A methionine flanked by acidic residues sits in a loop at the heart of this binding site on Peptidase S1 from Paracoccaceae. An 89-residue minibinder meets the loop and its surroundings with two helices and two short strands. All structures here are predicted, and every change in binding is a computational model's assessment of them, not a measurement.

Target sequence, which may be one domain of the protein: MTPLFRNTFAAALIVSLPAFAQAMCPSYQQSGAALSYDAEQAYVPQSTTVIAGGDLDLSSCAEIPGTGYVIENPDFTMQYDALGMGRALEIRVDGDCDTVLLVNTASGEWLFNDDAMEMNPALRIENAASGQYDIWVGTYGTETCEATMTVETF

Starting binder: QEVRNPEGWRFASAEDYLAYLERQMAKYMRLTGVKREALEEEARRAGQSPAEVLAGRAEVARLRGDRRRHHQLRKLERAVESRERLLAQ

Folding the sequences together gives this model.
Amino acid sequence: MTPLFRNTFAAALIVSLPAFAQAMCPSYQQSGAALSYDAEQAYVPQSTTVIAGGDLDLSSCAEIPGTGYVIENPDFTMQYDALGMGRALEIRVDGDCDTVLLVNTASGEWLFNDDAMEMNPALRIENAASGQYDIWVGTYGTETCEATMTVETF
Amino acid sequence: QEVRNPEGWRFASAEDYLAYLERQMAKYMRLTGVKREALEEEARRAGQSPAEVLAGRAEVARLRGDRRRHHQLRKLERAVESRERLLAQ
């Protein structure tokens, strides 16, 4: 008669990490092209070229305001020195397509604009604080285009 | 003869500001498919300004949920209005 024996398999538990289908969203933890301006310098408009757009749909990013398409890292990481002047800081975009503007300010506030003053996105921050401003230049649709981003104080 | 728009943007002259506005009109007419001559004819027939015609079209786009078209028609309306104000000076 067959003896009873127990096979003890040490089941190797493969802890599979769940495969996350992550909606990629813009992140200020990464850096963009470095810019450095102060409030006196930027009293004359400071312009930089950029390719507007990207693969990330802002409307799928619950914690971030706005609509349109950007890349994950900032297009620009700007250090701003207010020089204690109490000036307004304006960031604006004009390009070959319908652009949008997203900024994370020195205080960590998210600002978005796509229908600014004249015909193009602009953000004007009164009494803007010194610090880091992360800037994304996006597009309203999925196209990309050449654009100019301008920084000016008032 | 430097000039400024309502937001305080600096232009070397009124001619430079007008050229900027003409470029914005051309851009948003291209993006929306609005034809300048047809817009002006419709405005004249309706007894409206071109900007008023565009405001009506933008509202139709908004009600239809066409956010892109609504957005771009509003930008075109602003360019048209700004140009007319400049020319009236």

The methionine is target M119, touched at the outset by binder Y20, Q24 and Y28 on helix 1 and K75 and A79 on helix 4. Each design makes replacements in the incumbent, the best binder so far, and is compared with it.

## Design 1: W9R+L21Y+L31F

W9R+L21Y+L31F ranks lower than the starting binder. W9, on the binder's second strand, hydrogen-bonds to target E90 and rests against R92, while the two helix 1 leucines only graze the target. The variant has no reliable pose, so its contacts cannot show which replacement is responsible.

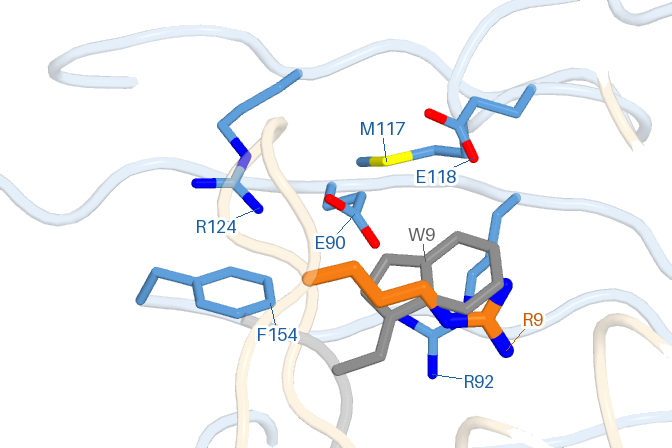
W9R near target E90, R92 and R124, with the old side chain gray, the new one orange and target residues blue. Here and below, any dashes link polar atoms that lie close in one sampled model; the description keeps to bonds found in a majority of the models.

## Design 2: K27R

With K27R, predicted affinity is lower. The helix 1 lysine forms a salt bridge with target D94 and hydrogen-bonds to N120 and the backbone of G95 and C97. Arginine keeps the charge, but its broad, flat tip may fit these partners poorly. No dependable pose is available to confirm this.

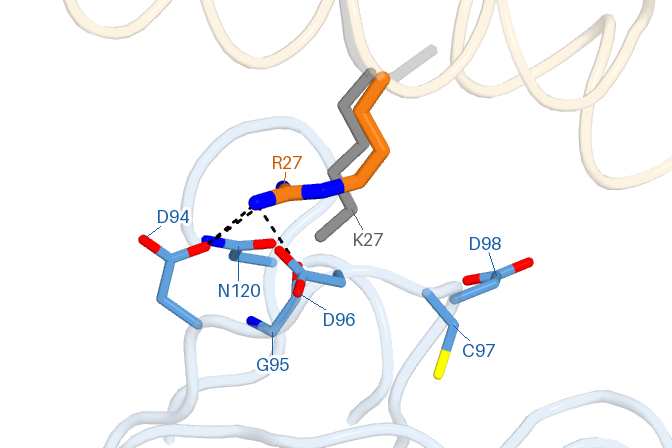
K27R beside target D94, G95, C97 and N120.

## Design 3: Q24N

Q24N ranks far higher and becomes the incumbent. Shorter by one methylene, the helix 1 asparagine keeps glutamine's contact with target M119 and hydrogen bond to N120, but gives up the bond to D94. Elsewhere, binder N5 gains a hydrogen bond to the target's A116 backbone and binder W9 reaches target M117, although binder R10 and K27 lose salt bridges. The shorter amide may let the binder settle more snugly around the loop.

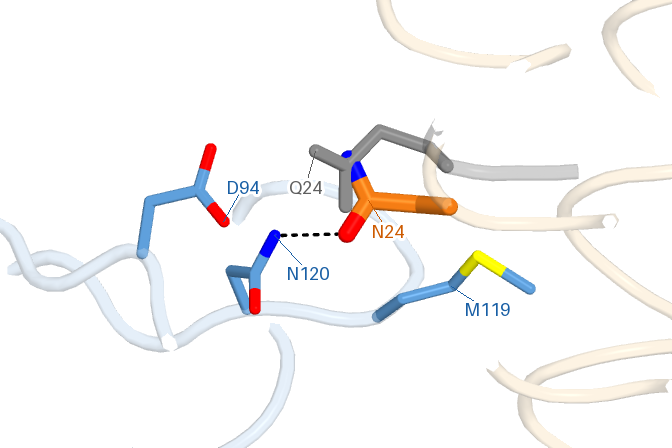
Q24N with target D94, M119 and N120.

## Design 4: W9H+L31I+A79R

Predicted affinity is lower for W9H+L31I+A79R. In the incumbent, W9 lies in a patch formed by target E90, A116, M117, A122, L123 and R124, whereas histidine touches M119 instead. Binder I31 gains contact with target C97, and R79 trades alanine's contact with target M119 for a D115 salt bridge and hydrogen bonds to the loop backbone. These additions apparently do not repay the lost packing.

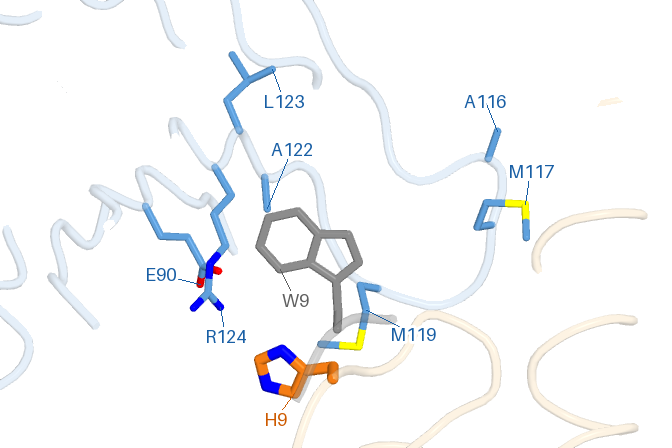
W9H among target E90, M117, M119, A122 and R124.

## Design 5: W9H

On its own, W9H ranks lower. Histidine hydrogen-bonds to target E90 and touches R92 and M117, but leaves A116, A122, L123 and R124. Isolating the replacement suggests that a small polar ring is a poor substitute for tryptophan's broad nonpolar face.

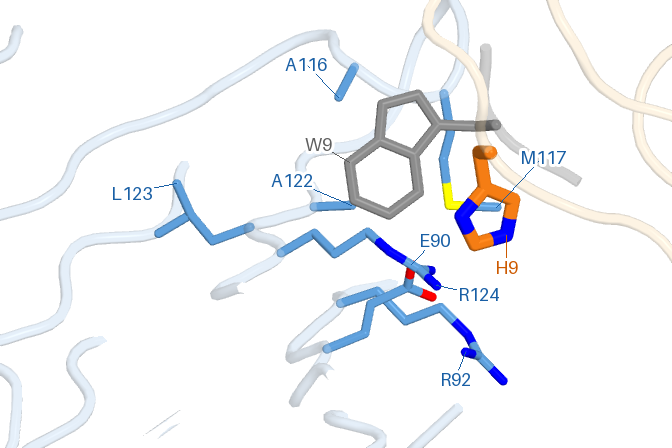
W9H near target E90, R92, M117 and A122.

## Design 6: E7Q+W9F+L76W

E7Q+W9F+L76W has far higher predicted affinity, and all three replacements join Q24N in the incumbent. Phenylalanine covers the same target patch as tryptophan. In the binder's loop, E7 only brushes target A116, while Q7 rests against it and makes a backbone hydrogen bond to R124. Removing a negative charge may also suit this acidic site. Position 76 on helix 4 makes no lasting target contact as either residue. Because the three arrive together, none can take the credit alone.

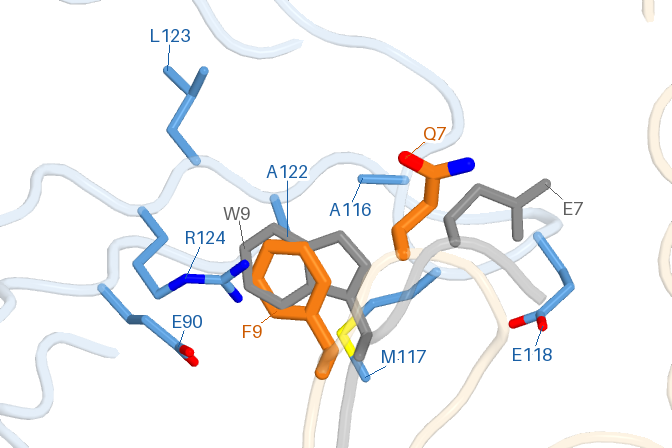
W9F and E7Q with target A116, M117, A122 and R124.

## Design 7: F9L+K27E+R78Q

F9L+K27E+R78Q ranks far lower than the new incumbent, and no trustworthy pose emerges. It removes the aromatic ring at binder position 9 and the charge with which R78 pairs with target D115. It also puts a carboxylate where K27 lies against target D96. Lost packing and charge repulsion are plausible causes, but they cannot be separated.

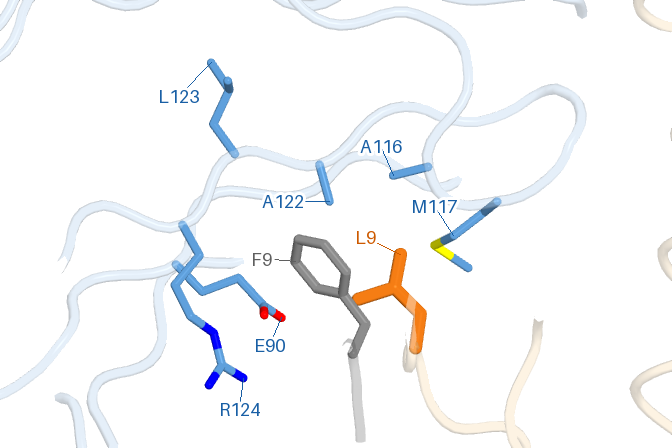
F9L near target E90, M117, A122 and L123.

## Design 8: N5R

Predicted affinity is far lower with N5R. The asparagine, on the binder's first strand, hydrogen-bonds to target E118 and the A116 backbone. Arginine makes no stable target contact, and nearby binder Q7 loses its hold on target A116 and R124. A positive charge looks attractive beside a glutamate, but the short amide's geometry seems to matter more.

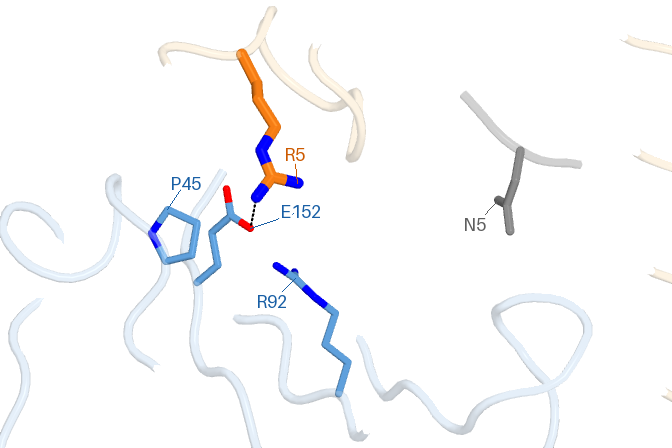
N5R with target P45, R92 and E152, the old binder overlaid on the new pose.

## Design 9: F9M+R23N+R78H

The combination F9M+R23N+R78H ranks far lower. Of the target patch under phenylalanine, methionine retains only A122. The arginine replacements remove salt bridges from both helices, R23 to target D94 and R78 to target D115. Packing and charge pairing decline together, and either could account for the result.

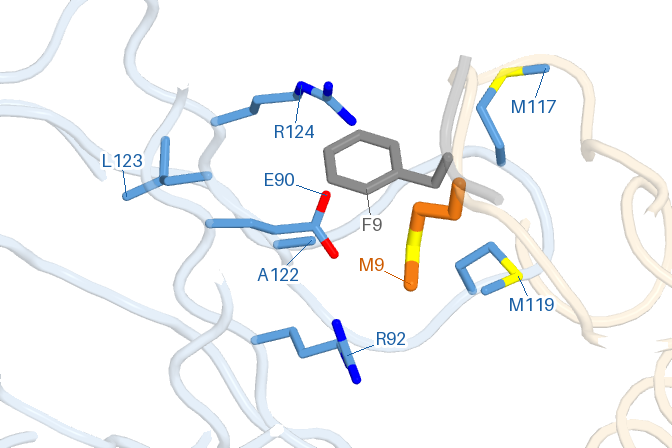
F9M among target E90, M117, A122 and R124.

## Design 10: Y20H+L21F+S82K

Y20H+L21F+S82K ranks about level with the incumbent, which stays. Binder H20 preserves tyrosine's hydrogen bond to the target's M117 backbone, and F21 touches target M119 as well as E118. On helix 4, K82 exchanges serine's hydrogen bond to target E118 for bonds to the D115 and A116 backbone. Binder Q7 and Y28 lose hydrogen bonds, so gains and losses may roughly cancel.

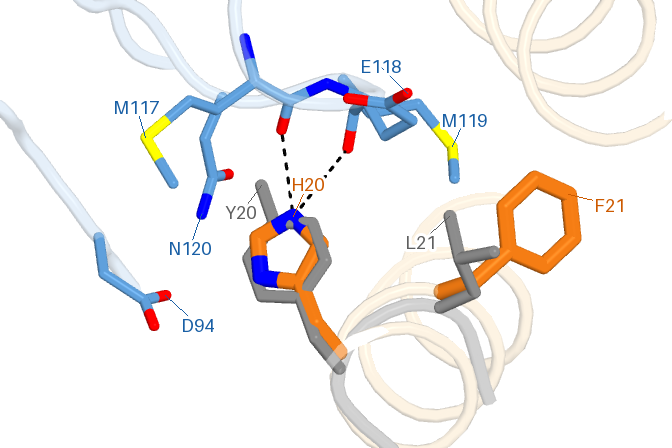
Y20H and L21F beside target M117, E118, M119 and N120.

## Design 11: F9R+Y28W+E84R

For F9R+Y28W+E84R, predicted affinity is much lower. Binder R9 leaves phenylalanine's patch, forming a salt bridge with target D94 but lying close to the like charge of R92. Binder W28 still touches target D98 and M119, without tyrosine's hydrogen bonds to them. Position 84 has no persistent target contact before or after, making the other replacements likelier causes.

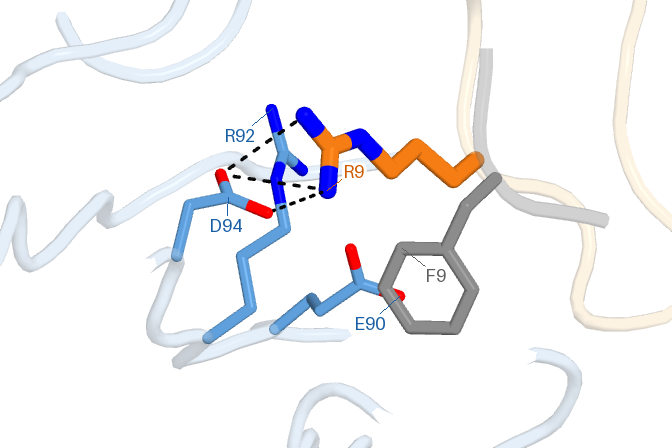
F9R with target E90, R92 and D94, the old binder superimposed on the new pose.

## Design 12: Y20E

Y20E ranks far lower. Glutamate keeps the contact with target M117 and the hydrogen bond to N120, but loses tyrosine's bond to the M117 backbone. Binder F9 also slips off target L123 and R124. Unlike tyrosine or histidine, a carboxylate offers neither a ring nor a hydrogen-bond donor, and its charge is probably unwelcome beside an acidic loop.

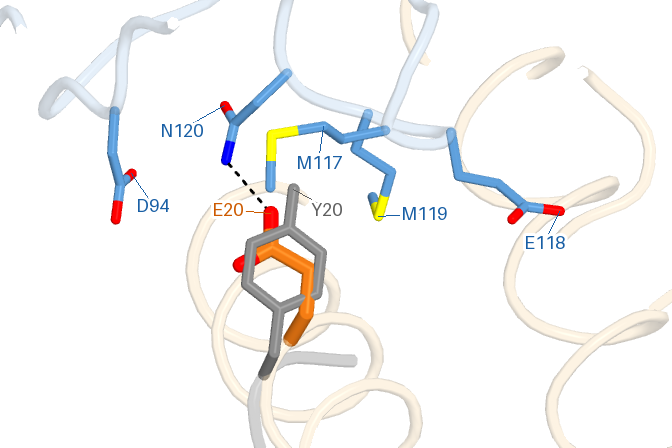
Y20E near target D94, M117, E118 and N120.

## Design 13: N24Y+H71E+K75I

N24Y+H71E+K75I gives far lower predicted affinity. In the incumbent, K75 forms a salt bridge with target D98 and hydrogen-bonds to the D114 and M119 backbone, which isoleucine's side chain cannot do. Binder H71 bonds to target D98 and D114, where glutamate risks repulsion, and tyrosine may crowd position 24. These remain inferences, since the variant cannot be placed with confidence.

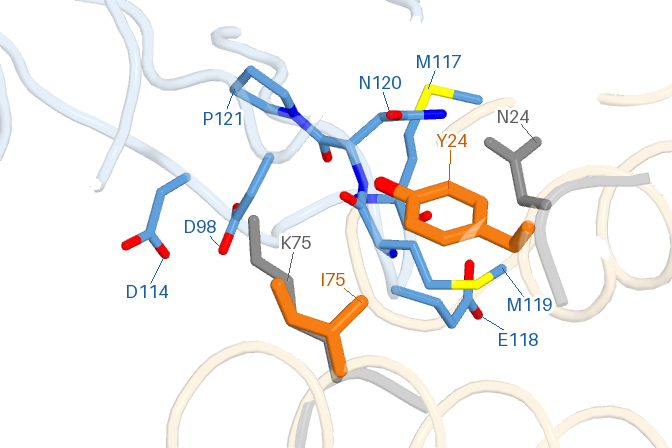
K75I and N24Y with target D98, D114, M119 and N120, the variant laid onto the earlier design's pose.

## Design 14: A79F

With A79F, the binder ranks far lower. The helix 4 alanine sits against target M119, whereas phenylalanine meets E118 and the whole pose shifts. Binder F9 loses target L123 and R124, even as new salt bridges appear elsewhere. The small side chain probably leaves room for the methionine, a contact that arginine at this position also loses in design 4.

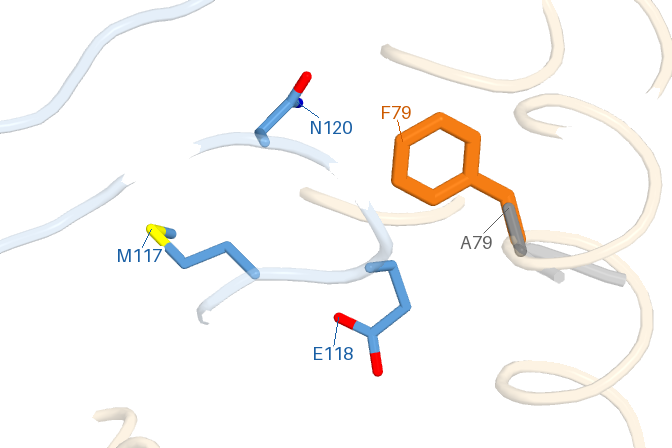
A79F with target M117, E118 and N120, the old binder overlaid on the new pose.

## Design 15: F9L+Q72K+K75R

Predicted affinity is much lower for F9L+Q72K+K75R. Binder L9 touches target R92 instead of phenylalanine's patch. On helix 4, K72 makes fuller contact with target D98, while R75 keeps the D98 salt bridge and D114 backbone bond but loses lysine's contacts with M119. Conserving hydrophobicity or charge need not conserve fit, though the share of each replacement is unknown.

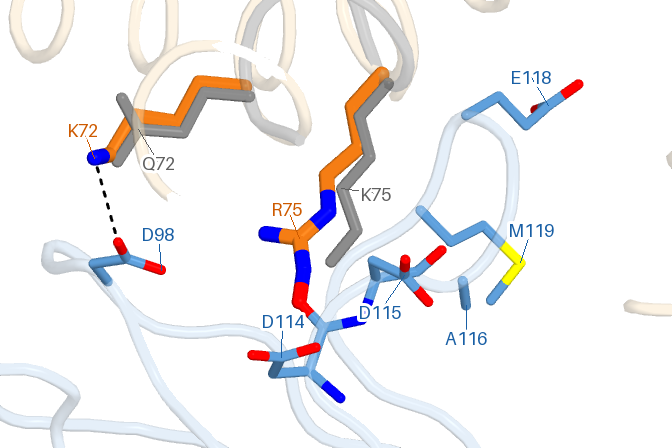
K75R and Q72K with target D98, D114 and M119, the old binder superimposed on the new pose.

## Design 16: N5W

N5W ranks far lower. Tryptophan retains a hydrogen bond to the target's A116 backbone and leans on that residue, but loses asparagine's contacts with E118. Arginine loses them too, which suggests that binder position 5 works best when it links A116 and E118.

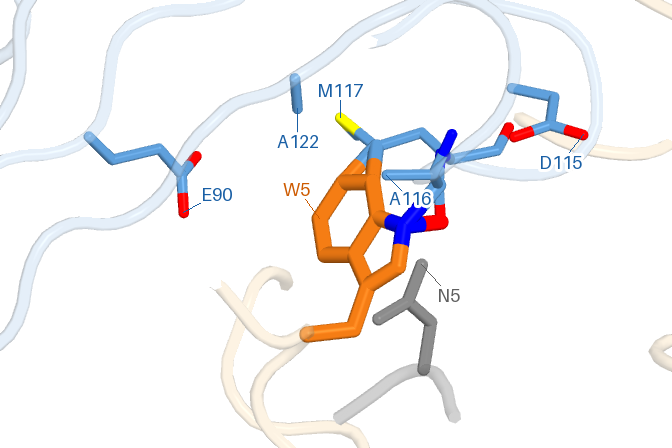
N5W beside target D115, A116 and M117.

## Design 17: R10I

R10I leaves predicted affinity about the same and is not carried forward. Either side chain on the binder's second strand rests against target F154, so nonpolar contact appears sufficient there. Binder K27 regains its salt bridge with target D94, while Q7 loses its backbone bond to target R124. As in design 10, that bond can go without an evident net cost.

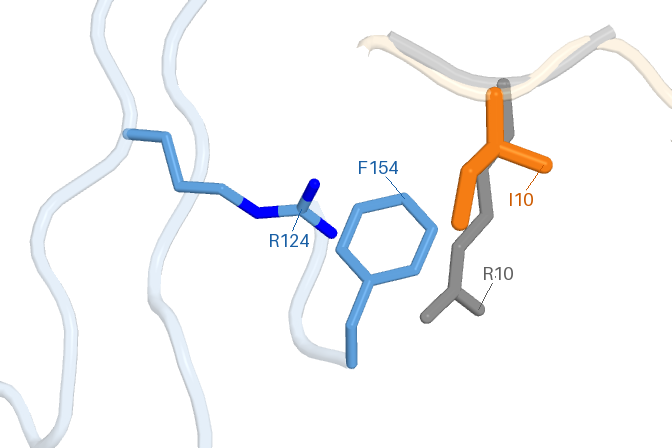
R10I with target R124 and F154.

## What the target wants

The best binder overall is design 6, which carries E7Q+W9F+Q24N+L76W. It ranks far higher than the start, and its interface is predicted with confidence.

Final binder: QEVRNPQGFRFASAEDYLAYLERNMAKYMRLTGVKREALEEEARRAGQSPAEVLAGRAEVARLRGDRRRHHQLRKWERAVESRERLLAQ

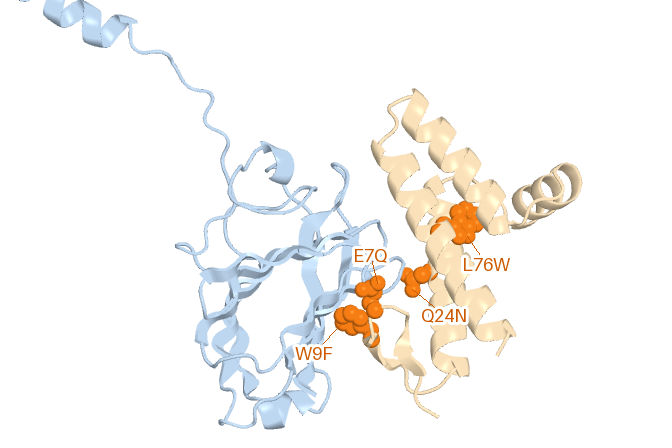
The whole final complex, with the target pale blue, the binder pale orange and the side chains that differ from the start as orange spheres.

The predictions favor a binder that fits closely around target M119 and hydrogen-bonds to the loop on either side. Single replacements give the clearest guidance: a short amide at binder position 24 for target N120, another at 5 for A116 and E118, and a small residue at 79 against M119. Position 20 appears to want a ring that can donate a hydrogen bond. At position 9, the predictions favor a largely nonpolar aromatic ring over target M117, A122 and L123. The best combination has phenylalanine there, with neutral glutamine at 7 and tryptophan at 76, although their separate contributions are untested.

Around this center, the favored binder meets the target's acidic residues and backbone with R23, K27, Y28, H71, K75 and R78. Of these, only K27 is tested alone, and lysine ranks above arginine. Positions 10, 21 and 82 appear more tolerant. The predictions argue against bulk at 5 or 79, against histidine, arginine or aliphatic side chains at 9, and against new negative charges facing the target's acidic loops.